# Side-chain changes in a minibinder against a ribonuclease P protein

Arginine is the most distinctive residue of this site, recurring across its helices, strands and loops. The target was the ribonuclease P protein component from Chloroflexota, and the binder was a 94-residue miniprotein. All structures and binding effects described here came from computational prediction, and none was measured in a laboratory.

Target sequence: MHKKHRLRANADIERLRREGRSQAHPLLVILMLPNDREISRFGFAVGRRIGNAARRNQIKRRMREAVRHRLARQEVSSGWDVLLIARRPIAEASYQQVDEAIGLLLRRAKLVNEGLL

Starting binder: MTFEEFMEFNDEAFNRSVKANSKEELIDLMIEAIERFKEIAKEMDPEEAKLAKVEFFLNMEMRLEFNEDFQGGNLEVSFLDDDDDDDDEDFFFQ

Here is the predicted structure of the unmutated complex.
């Protein structure tokens, strides 16, 4: 069951790379592409070299939380597929630094709802 | 040339490198970006050019890192809806 998500996720990720827009930050990279849905979808990627499995899961959880609280406050535009990819320096960053980096990237990518700013 | 215009160049060069399909293509894009940056730096305020040089080379490191992670298939991905509180379930690795 869960392996079907992995196969589909790989195709979606490659499409984001080929067809989307990207921006870099010292802690992470954002890839984004418009979708035909009414909601935005988020993925969170961590390379195997960043750390052990527990560390990689912690980093993914931090990125998810930073996005989740913004979605709960209706700060994120709808209709985008978004992948946030951790860069190696994120392993030494605090949650606050990760959260601020994600906020900056979403704003630069114009994925922030201007009516709620 | 302003620092903001340099940052737009730097972002676009990164975007092009993300779309590279081989290490050879990535290296060619990086060489092209270096040649363009040399021209840009000549048109900048000297103090801003020093800062731009640091930003440019940090961005070059980012391009190499992205390519290694993506081309190597070494990315572990989860999605926002994977947090249904299933404590027995880990996100699967390859």
């Amino acid at each position: 069951m869960h392996k079907k998500h992995r196969l589909r996720a790989n195709a979606d990720i490659e499409r984001l790379r080929r067809e989307g827009r990207s921006q870099a930050h010292p802690l992470l990279v954002i890839l984004m592409l418009p979708n035909d849905r009414e909601i935005s979808r988020f993925g969170f990627a961590v390379g195997r070299r960043i750390g052990n499995a527990a560390r990689r899961n912690q980093i993914k959880r931090r990125m998810r939380e930073a996005v989740r609280h913004r979605l709960a406050r209706q700060e994120v535009s709808s209709g985008w597929d978004v992948l946030l990819i951790a860069r190696r320096p994120i392993a030494e960053a605090s949650y606050q630094q990760v959260d601020e980096a994600i906020g900056l990237l979403l704003r630069r990518a114009k994925l922030v709802n201007e009516g709620l700013l | 040339m302003t620092f903001e215009e340099f940052m737009e160049f730097n972002d676009e060069a990164f975007n092009r490198s993300v779309k590279a399909n081989s290490k050879e293509e990535l290296i060619d894009l990086m060489i092209e970006a270096i040649e363009r940056f040399k021209e840009i730096a000549k048109e900048m305020d000297p103090e801003e050019a020093k800062l731009a040089k640091v930003e440019f080379f940090l961005n070059m490191e980012m391009r190499l890192e992205f390519n290694e992670d993506f081309q190597g298939g070494n990315l572990e991905v989860s999605f926002l809806d994977d947090d249904d509180d299933d404590d027995d379930e880990d996100f699967f690795f390859q």

The binder met the target through its first and third helices and a strand paired with the target's own. Each step changed binder residues in the best design so far and was compared with that design.

## Step 1: threonine in place of Asn15, alanine in place of Met62

With both changes, the binder was predicted to grip the target far better. In the first helix, Thr15 kept a hydrogen bond to the backbone of target Ser22. In the third, Met62 had lain across target Ala24, His25, Pro26 and Arg87, whereas alanine touched only Arg87. The binder shifted, and its Asp11 reached target Gln23. A smaller side chain may have allowed better seating, though neither change was isolated. Both were carried forward.

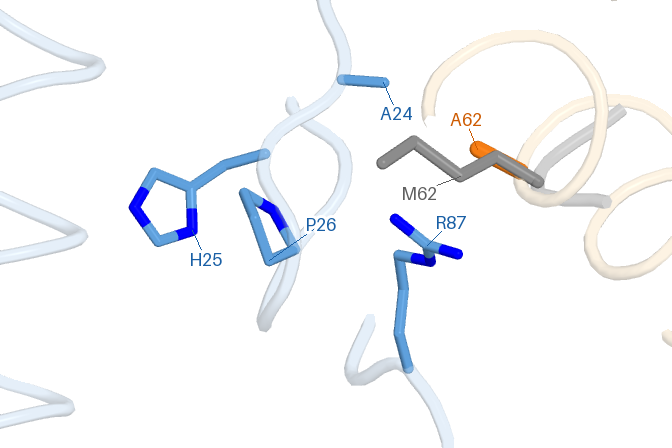
Alanine (orange) in place of Met62 (gray), with target Ala24, His25, Pro26 and Arg87 (blue). Each close-up shows one of several predicted models, with close polar atoms joined by dashes; the text counts only contacts that most of the models share.

## Step 2: isoleucine in place of Val18 and Asp81, arginine in place of Asp82, leucine in place of Phe91

The forecast for this set was much worse binding, with no reliable pose. Val18 had nestled against target Arg17, Ser22 and Leu31, while the three loop residues had no stable partners. Crowding at position 18 or reduced negative charge could have contributed.

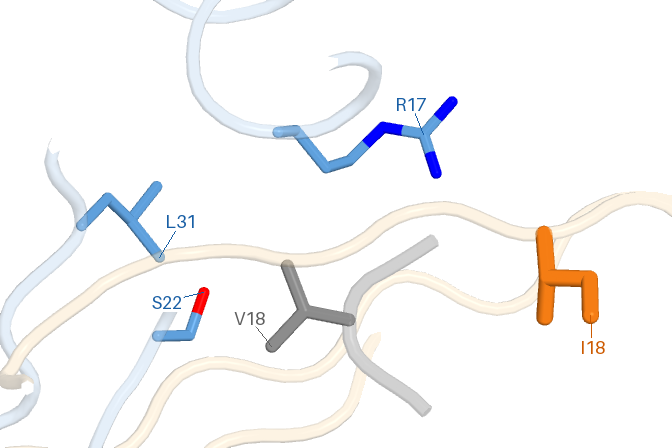
Isoleucine in place of Val18, overlaid on the earlier pose, with target Arg17, Ser22 and Leu31.

## Step 3: leucine in place of Glu61, phenylalanine in place of Glu76, tyrosine in place of Phe92, methionine in place of Phe93

For this variant, the modeled interface bound far worse. Phenylalanine preserved the strand's backbone pairing with target Val46 but could not form Glu76's salt bridges to target Arg48, Arg56 and Lys60, a plausible cost. The other replacements found no lasting contacts, and the pose moved.

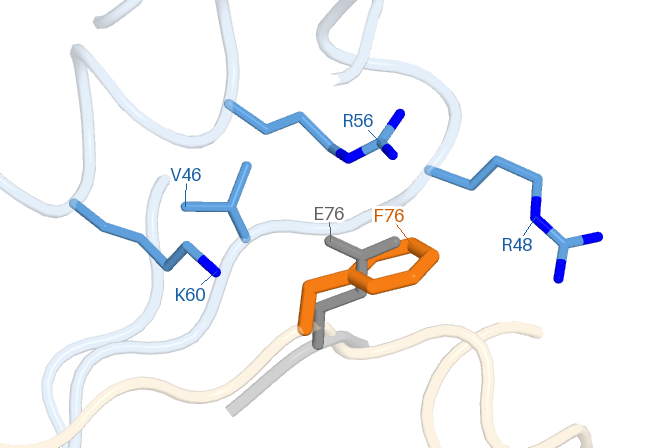
Phenylalanine in place of Glu76, with target Val46, Arg48, Arg56 and Lys60.

## Step 4: aspartate in place of Phe66 and Leu80, asparagine in place of Phe79, serine in place of Asp88

These changes appeared in the model to impair binding severely, leaving the pose uncertain. Phe66 had covered target Arg17 and Ile85, Phe79 target Ala9 and Gly43, and Leu80 target Phe42 and Phe44. Short polar groups probably suited these largely nonpolar patches poorly, despite the target's positive charge.

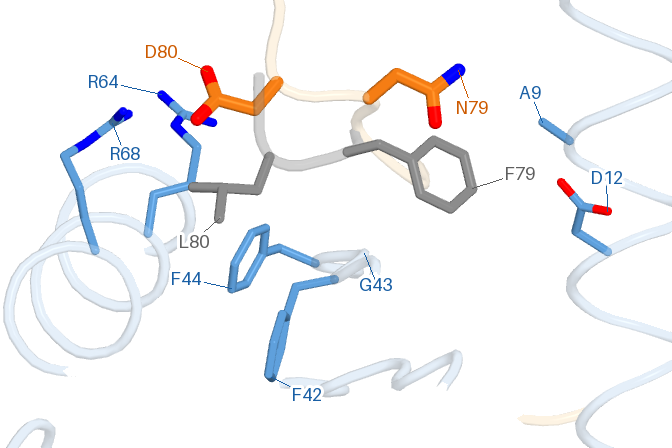
Aspartate in place of Leu80 and asparagine in place of Phe79, overlaid on the earlier pose, with target residues including Ala9, Phe42, Gly43 and Phe44.

## Step 5: valine in place of Leu58, methionine in place of Phe70, threonine in place of Ser78, tyrosine in place of Phe91

Together, these changes increased predicted affinity. Val58 settled against target His25 and Pro26, and Tyr91 against target Asn10. Threonine, with its extra methyl group, traded serine's hydrogen bond to target Arg64 for packing on target Phe44 and Lys60. Met70 largely gave up phenylalanine's contact with target Ile13 and Arg17, so the gains presumably outweighed that loss. All four were carried forward.

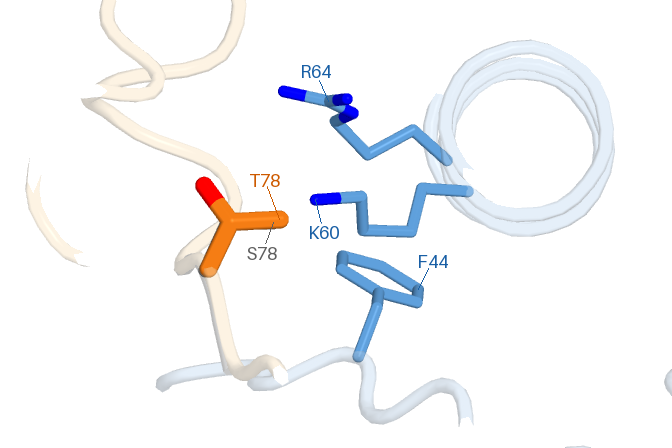
Threonine in place of Ser78, with target Phe44, Lys60 and Arg64.

## Step 6: leucine in place of Ala62, tyrosine in place of Asp83

With this pair, the predicted grip was far worse, and no dependable pose emerged. Tyrosine could not reproduce the salt bridge from loop residue Asp83 to target Arg68. Branched leucine may also have fitted poorly against target Arg87.

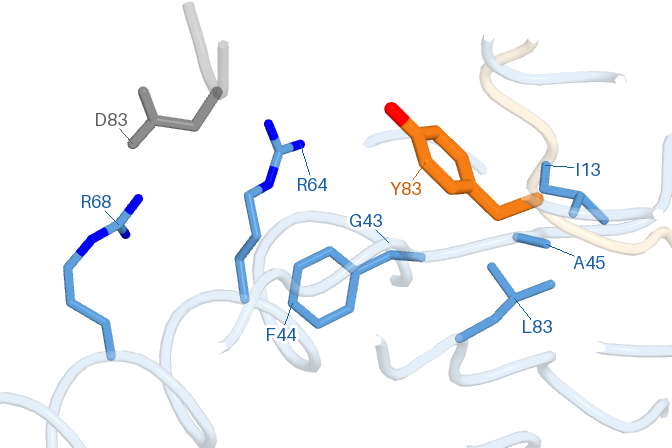
Tyrosine in place of Asp83, overlaid on the earlier pose, with target residues including Phe44, Arg64 and Arg68.

## Step 7: tyrosine in place of Lys19, glutamate in place of Val58, glutamine in place of Glu76, leucine in place of Tyr91

The likely result was much worse binding, and the model could not place the binder confidently. Glutamine removed the charge facing target Arg56 and Lys60, while glutamate added charge where valine had met target His25 and Pro26. Lys19 and Tyr91 had also touched the target, so no single cause stood out.

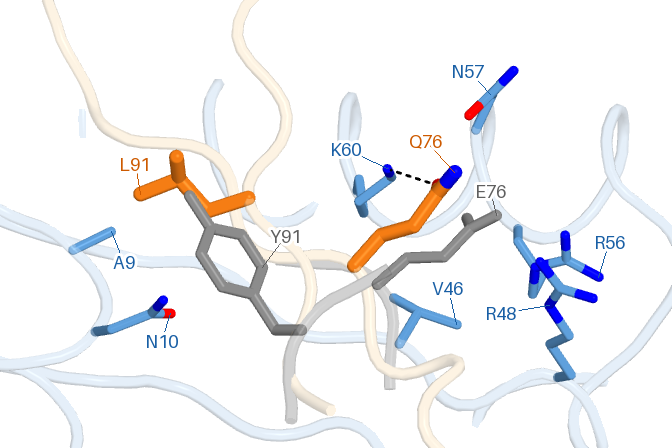
Glutamine in place of Glu76 and leucine in place of Tyr91, with target residues including Asn10, Arg56 and Lys60.

## Step 8: serine in place of Val18 and Thr78, histidine in place of Phe66, phenylalanine in place of Glu89

This variant's interface was computed to bind far worse. Ser18 hydrogen-bonded to target Ser22 but left target Arg17, His66 retained only target Leu31, and Ser78 again chose a bond to target Arg64 over packing. Phe89 found no partner. The polar contacts apparently did not repay the lost nonpolar ones.

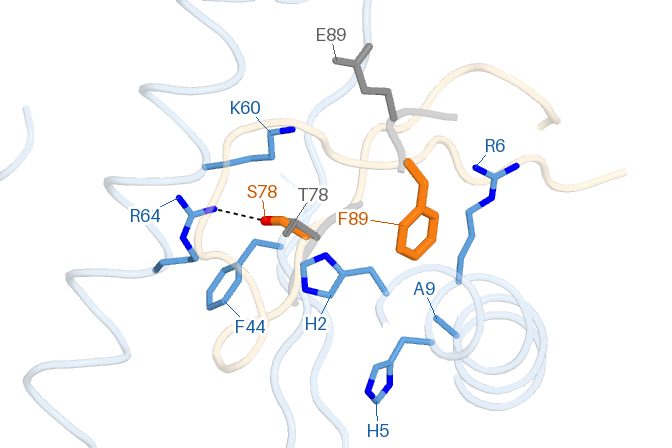
Serine in place of Thr78 and phenylalanine in place of Glu89, with target residues including Phe44, Lys60 and Arg64.

## Step 9: aspartate in place of Glu8, methionine in place of Val58 and Tyr91, tryptophan in place of Gly73

As modeled, this combination greatly impaired binding and yielded no trustworthy pose. The backbone of Gly73 had bonded to target Arg48, and bulky tryptophan may have distorted that loop. The methionines also replaced side chains that had rested on target His25, Pro26 and Asn10.

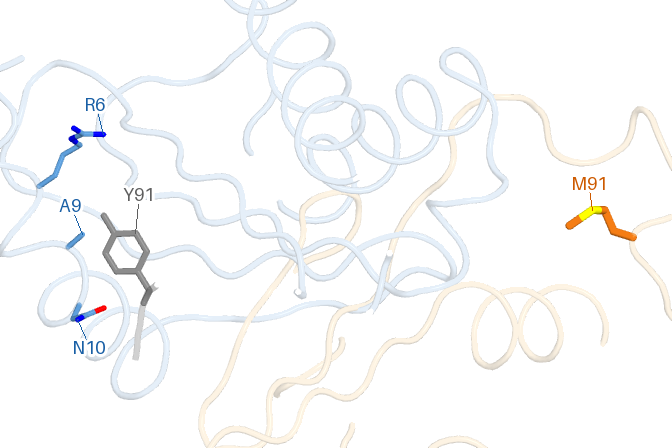
Methionine in place of Tyr91, overlaid on the earlier pose, with target Arg6, Ala9 and Asn10.

## Step 10: valine in place of Gln71, serine in place of Glu76

These two changes sharply decreased predicted affinity. Position 71 had no steady partner before or after. Serine kept the backbone pairing and hydrogen-bonded to target Lys60, but the salt bridges to target Arg56 and Lys60 vanished, suggesting that a short neutral group was a poor substitute.

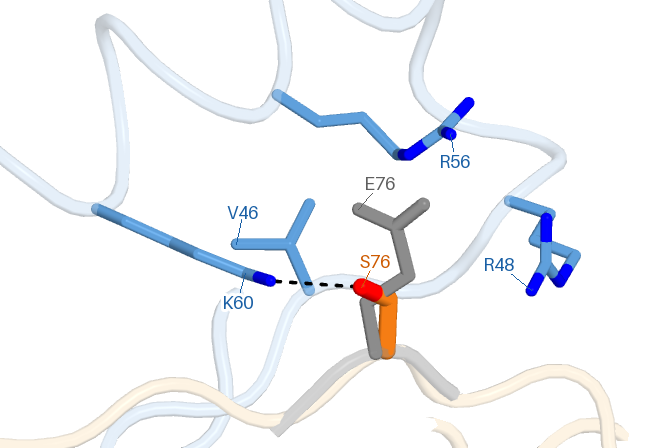
Serine in place of Glu76, with target Val46, Arg48, Arg56 and Lys60.

## Step 11: aspartate in place of Asn21, valine in place of Gln71

With these changes, the binder was expected to grip less well. Aspartate turned a loop hydrogen bond to target Arg17 into a salt bridge. However, the pose shifted, separating binder Gly73 from target Arg48 and binder Thr78 from target Phe44. An added charge pair thus did not guarantee improvement.

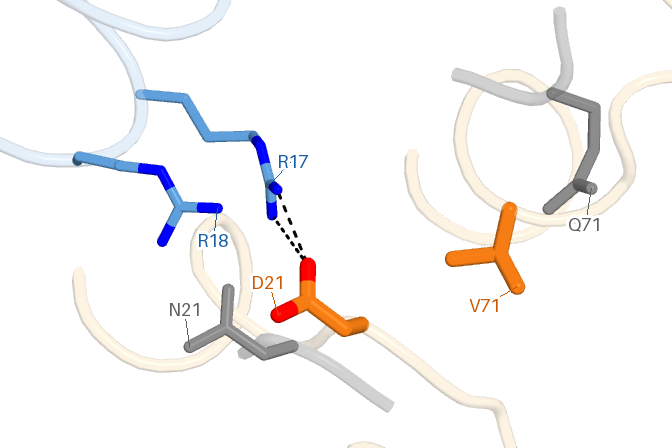
Aspartate in place of Asn21 and valine in place of Gln71, with target Arg17 and Arg18.

## Step 12: histidine in place of Thr15, glutamate in place of Asp83, asparagine in place of Asp87, isoleucine in place of Asp90

The prediction here was much worse binding. Histidine bonded to the backbone of target Gly20 instead of Ser22, and binder Val18 lost contact with that serine. Glu83 preserved the salt bridge to target Arg68, but Ile90 lost the one to target Arg48. A disturbed first helix and a less acidic tail may both have mattered.

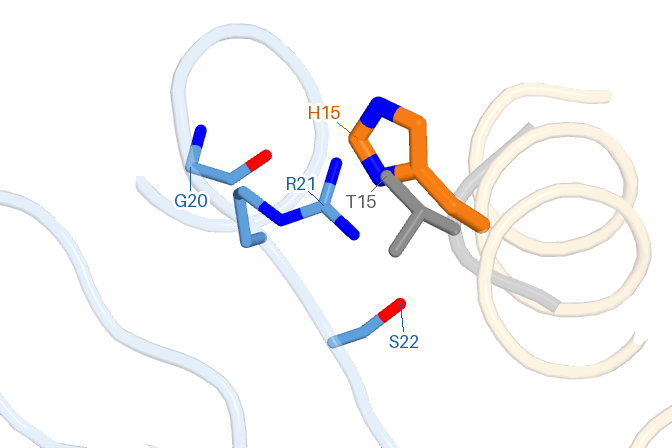
Histidine in place of Thr15, with target Gly20, Arg21 and Ser22.

## Step 13: valine in place of Gln71, glutamate in place of Asp88

The interface of this variant was predicted to bind worse. Neither loop position steadily touched the target before or after, so direct contacts did not explain the result. Binder Gly73 lost its bond to target Arg48, perhaps through a change in loop shape.

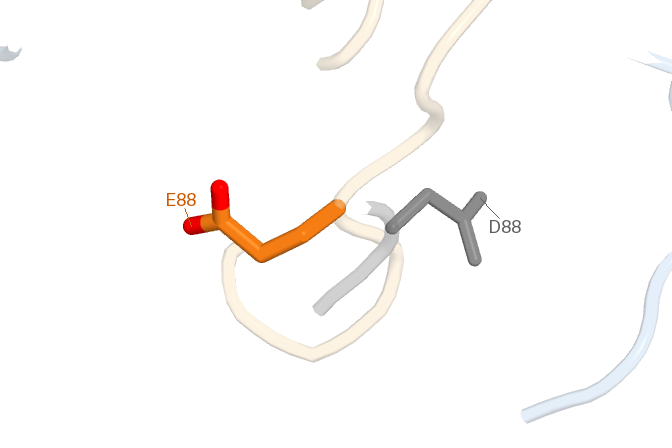
Glutamate in place of Asp88, with the earlier binder overlaid on the new pose and no target residue near enough to draw.

## Step 14: serine in place of Glu76, threonine in place of Asp90

In the model, this pair appeared to impair binding. Serine again offered target Lys60 only a hydrogen bond, and threonine gave up the salt bridge to target Arg48. Both changes removed negative charge from a basic surface, the probable cause.

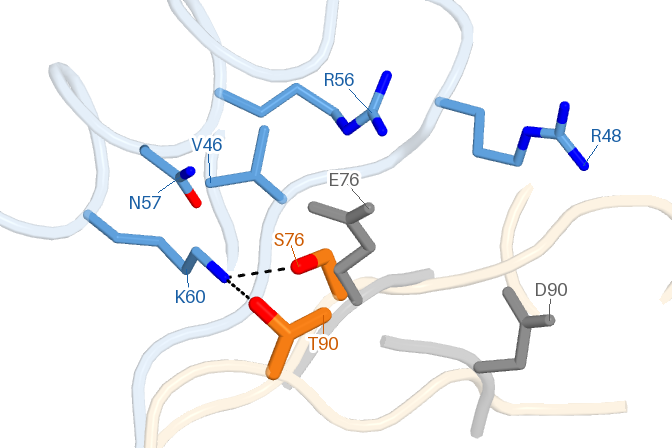
Serine in place of Glu76 and threonine in place of Asp90, with target residues including Arg48, Arg56 and Lys60.

## Step 15: serine in place of Val18 and Glu76, glutamate in place of Asp83, arginine in place of Phe92

This set greatly decreased computed affinity. Ser18 exchanged packing for a hydrogen bond to target Ser22, and Ser76 lacked glutamate's salt bridges. Glu83 missed target Arg68 this time, and Arg92 lost a backbone bond to target Asn10. The cost was probably shared.

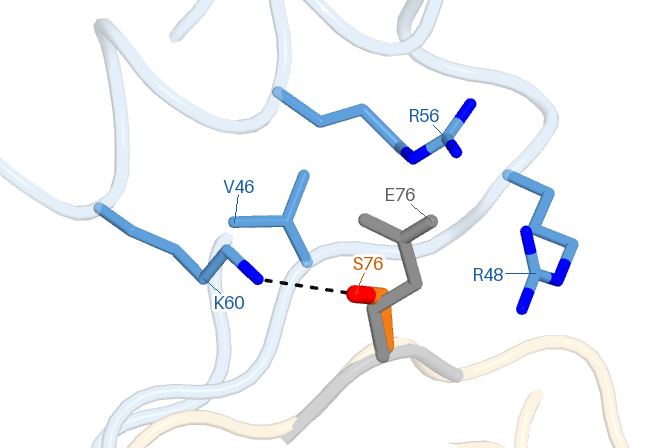
Serine in place of Glu76, with target Val46, Arg48, Arg56 and Lys60.

## Step 16: valine in place of Ala62, tyrosine in place of Phe79, leucine in place of Asp81, lysine in place of Tyr91

With these four changes, the modeled grip was far worse and the pose unresolved. Valine added branching beside target Arg87, and tyrosine added a hydroxyl near target Ala9 and Gly43. Either could have crowded the interface, while the tail changes made the binder less negative.

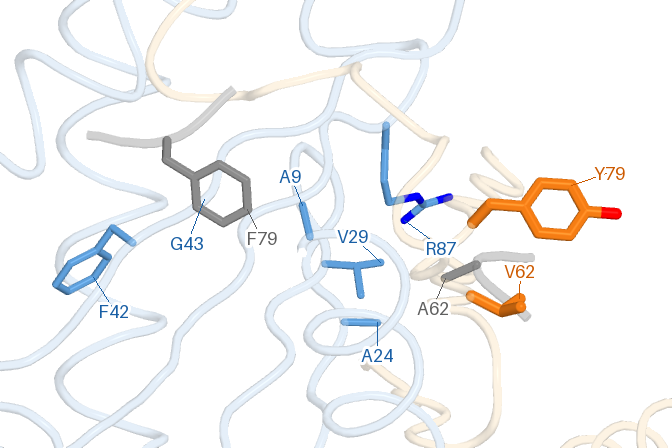
Tyrosine in place of Phe79 and valine in place of Ala62, overlaid on the earlier pose, with target residues including Ala9, Gly43 and Arg87.

## Step 17: leucine in place of Glu8, aspartate in place of Glu65, lysine in place of Glu76, alanine in place of Thr78

The expected effect was worse binding. The shorter Asp65 kept a salt bridge to target Arg87 but lost target Arg88, and Ala78 stopped packing on target Phe44. As the pose shifted, Lys76 left its strand pairing and came near target Arg6, where like charges probably repelled.

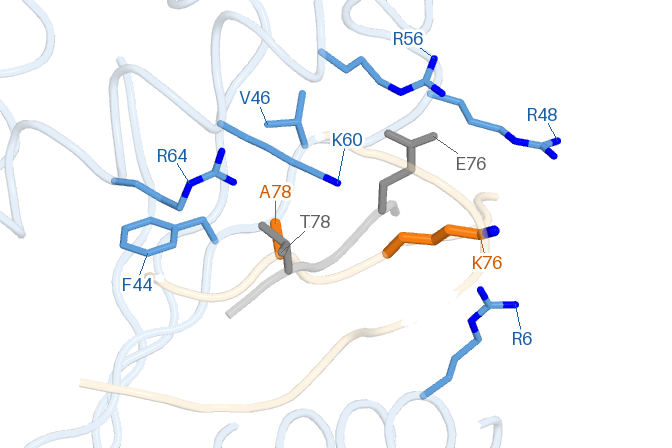
Lysine in place of Glu76 and alanine in place of Thr78, with target residues including Arg6, Phe44, Arg56 and Lys60.

## Step 18: alanine in place of Glu68, isoleucine in place of Glu76, phenylalanine in place of Leu80, leucine in place of Tyr91

For this variant, the computed interface bound worse. Ala68 lost the salt bridges to target Arg49 and Arg88, and Leu91 left target Asn10. Ile76 and Phe80 only grazed the target, without the former backbone bonds to its Val46 and Phe42. Added hydrophobicity apparently could not replace charge and fit.

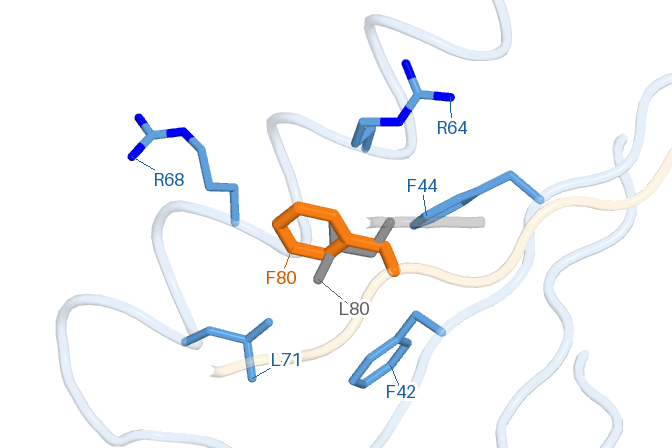
Phenylalanine in place of Leu80, with target Phe42, Phe44, Arg64, Arg68 and Leu71.

## The final design

The best design overall came from step 5 and carried Thr15, Val58, Ala62, Met70, Thr78 and Tyr91. It was predicted to bind far better than the starting binder, with a confidently modeled interface.

Final binder: MTFEEFMEFNDEAFTRSVKANSKEELIDLMIEAIERFKEIAKEMDPEEAKLAKVEFFVNMEARLEFNEDMQGGNLEVTFLDDDDDDDDEDYFFQ

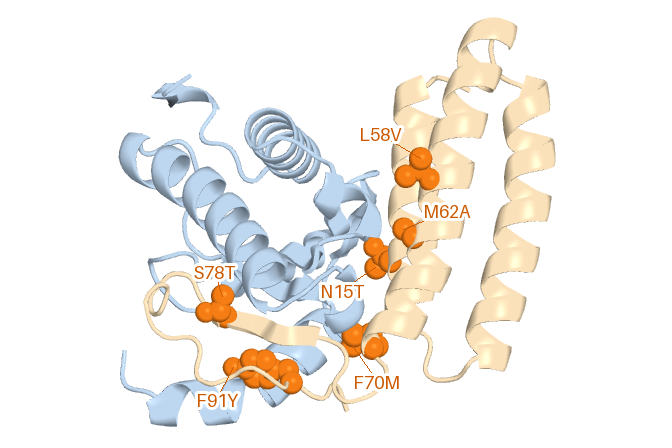
The final complex, with the target pale blue, the binder pale orange and side chains that differ from the start as orange spheres.

## What the target wants from a binder

Because changes always came in groups, preferences at single positions remain inferences. The predictions favored a binder strand paired with target Phe42, Phe44 and Val46, carrying threonine at position 78 and followed by nonpolar Phe79 and Leu80. They also favored acids facing the basic residues. Binder Glu76 met target Arg56 and Lys60, and every variant that replaced it fared worse. Binder Glu65 and Glu68 engaged target Arg49, Arg87 and Arg88, while binder Asp83 and Asp90 reached target Arg68 and Arg48.

Elsewhere, the favored binder had nonpolar Val18 and Phe66 around target Arg17, compact Thr15, Val58 and Ala62, glycine at position 73 and tyrosine at position 91. The predictions argued against neutralizing or reversing the acidic contacts, putting polar groups on nonpolar patches, and enlarging side chains that already fitted closely.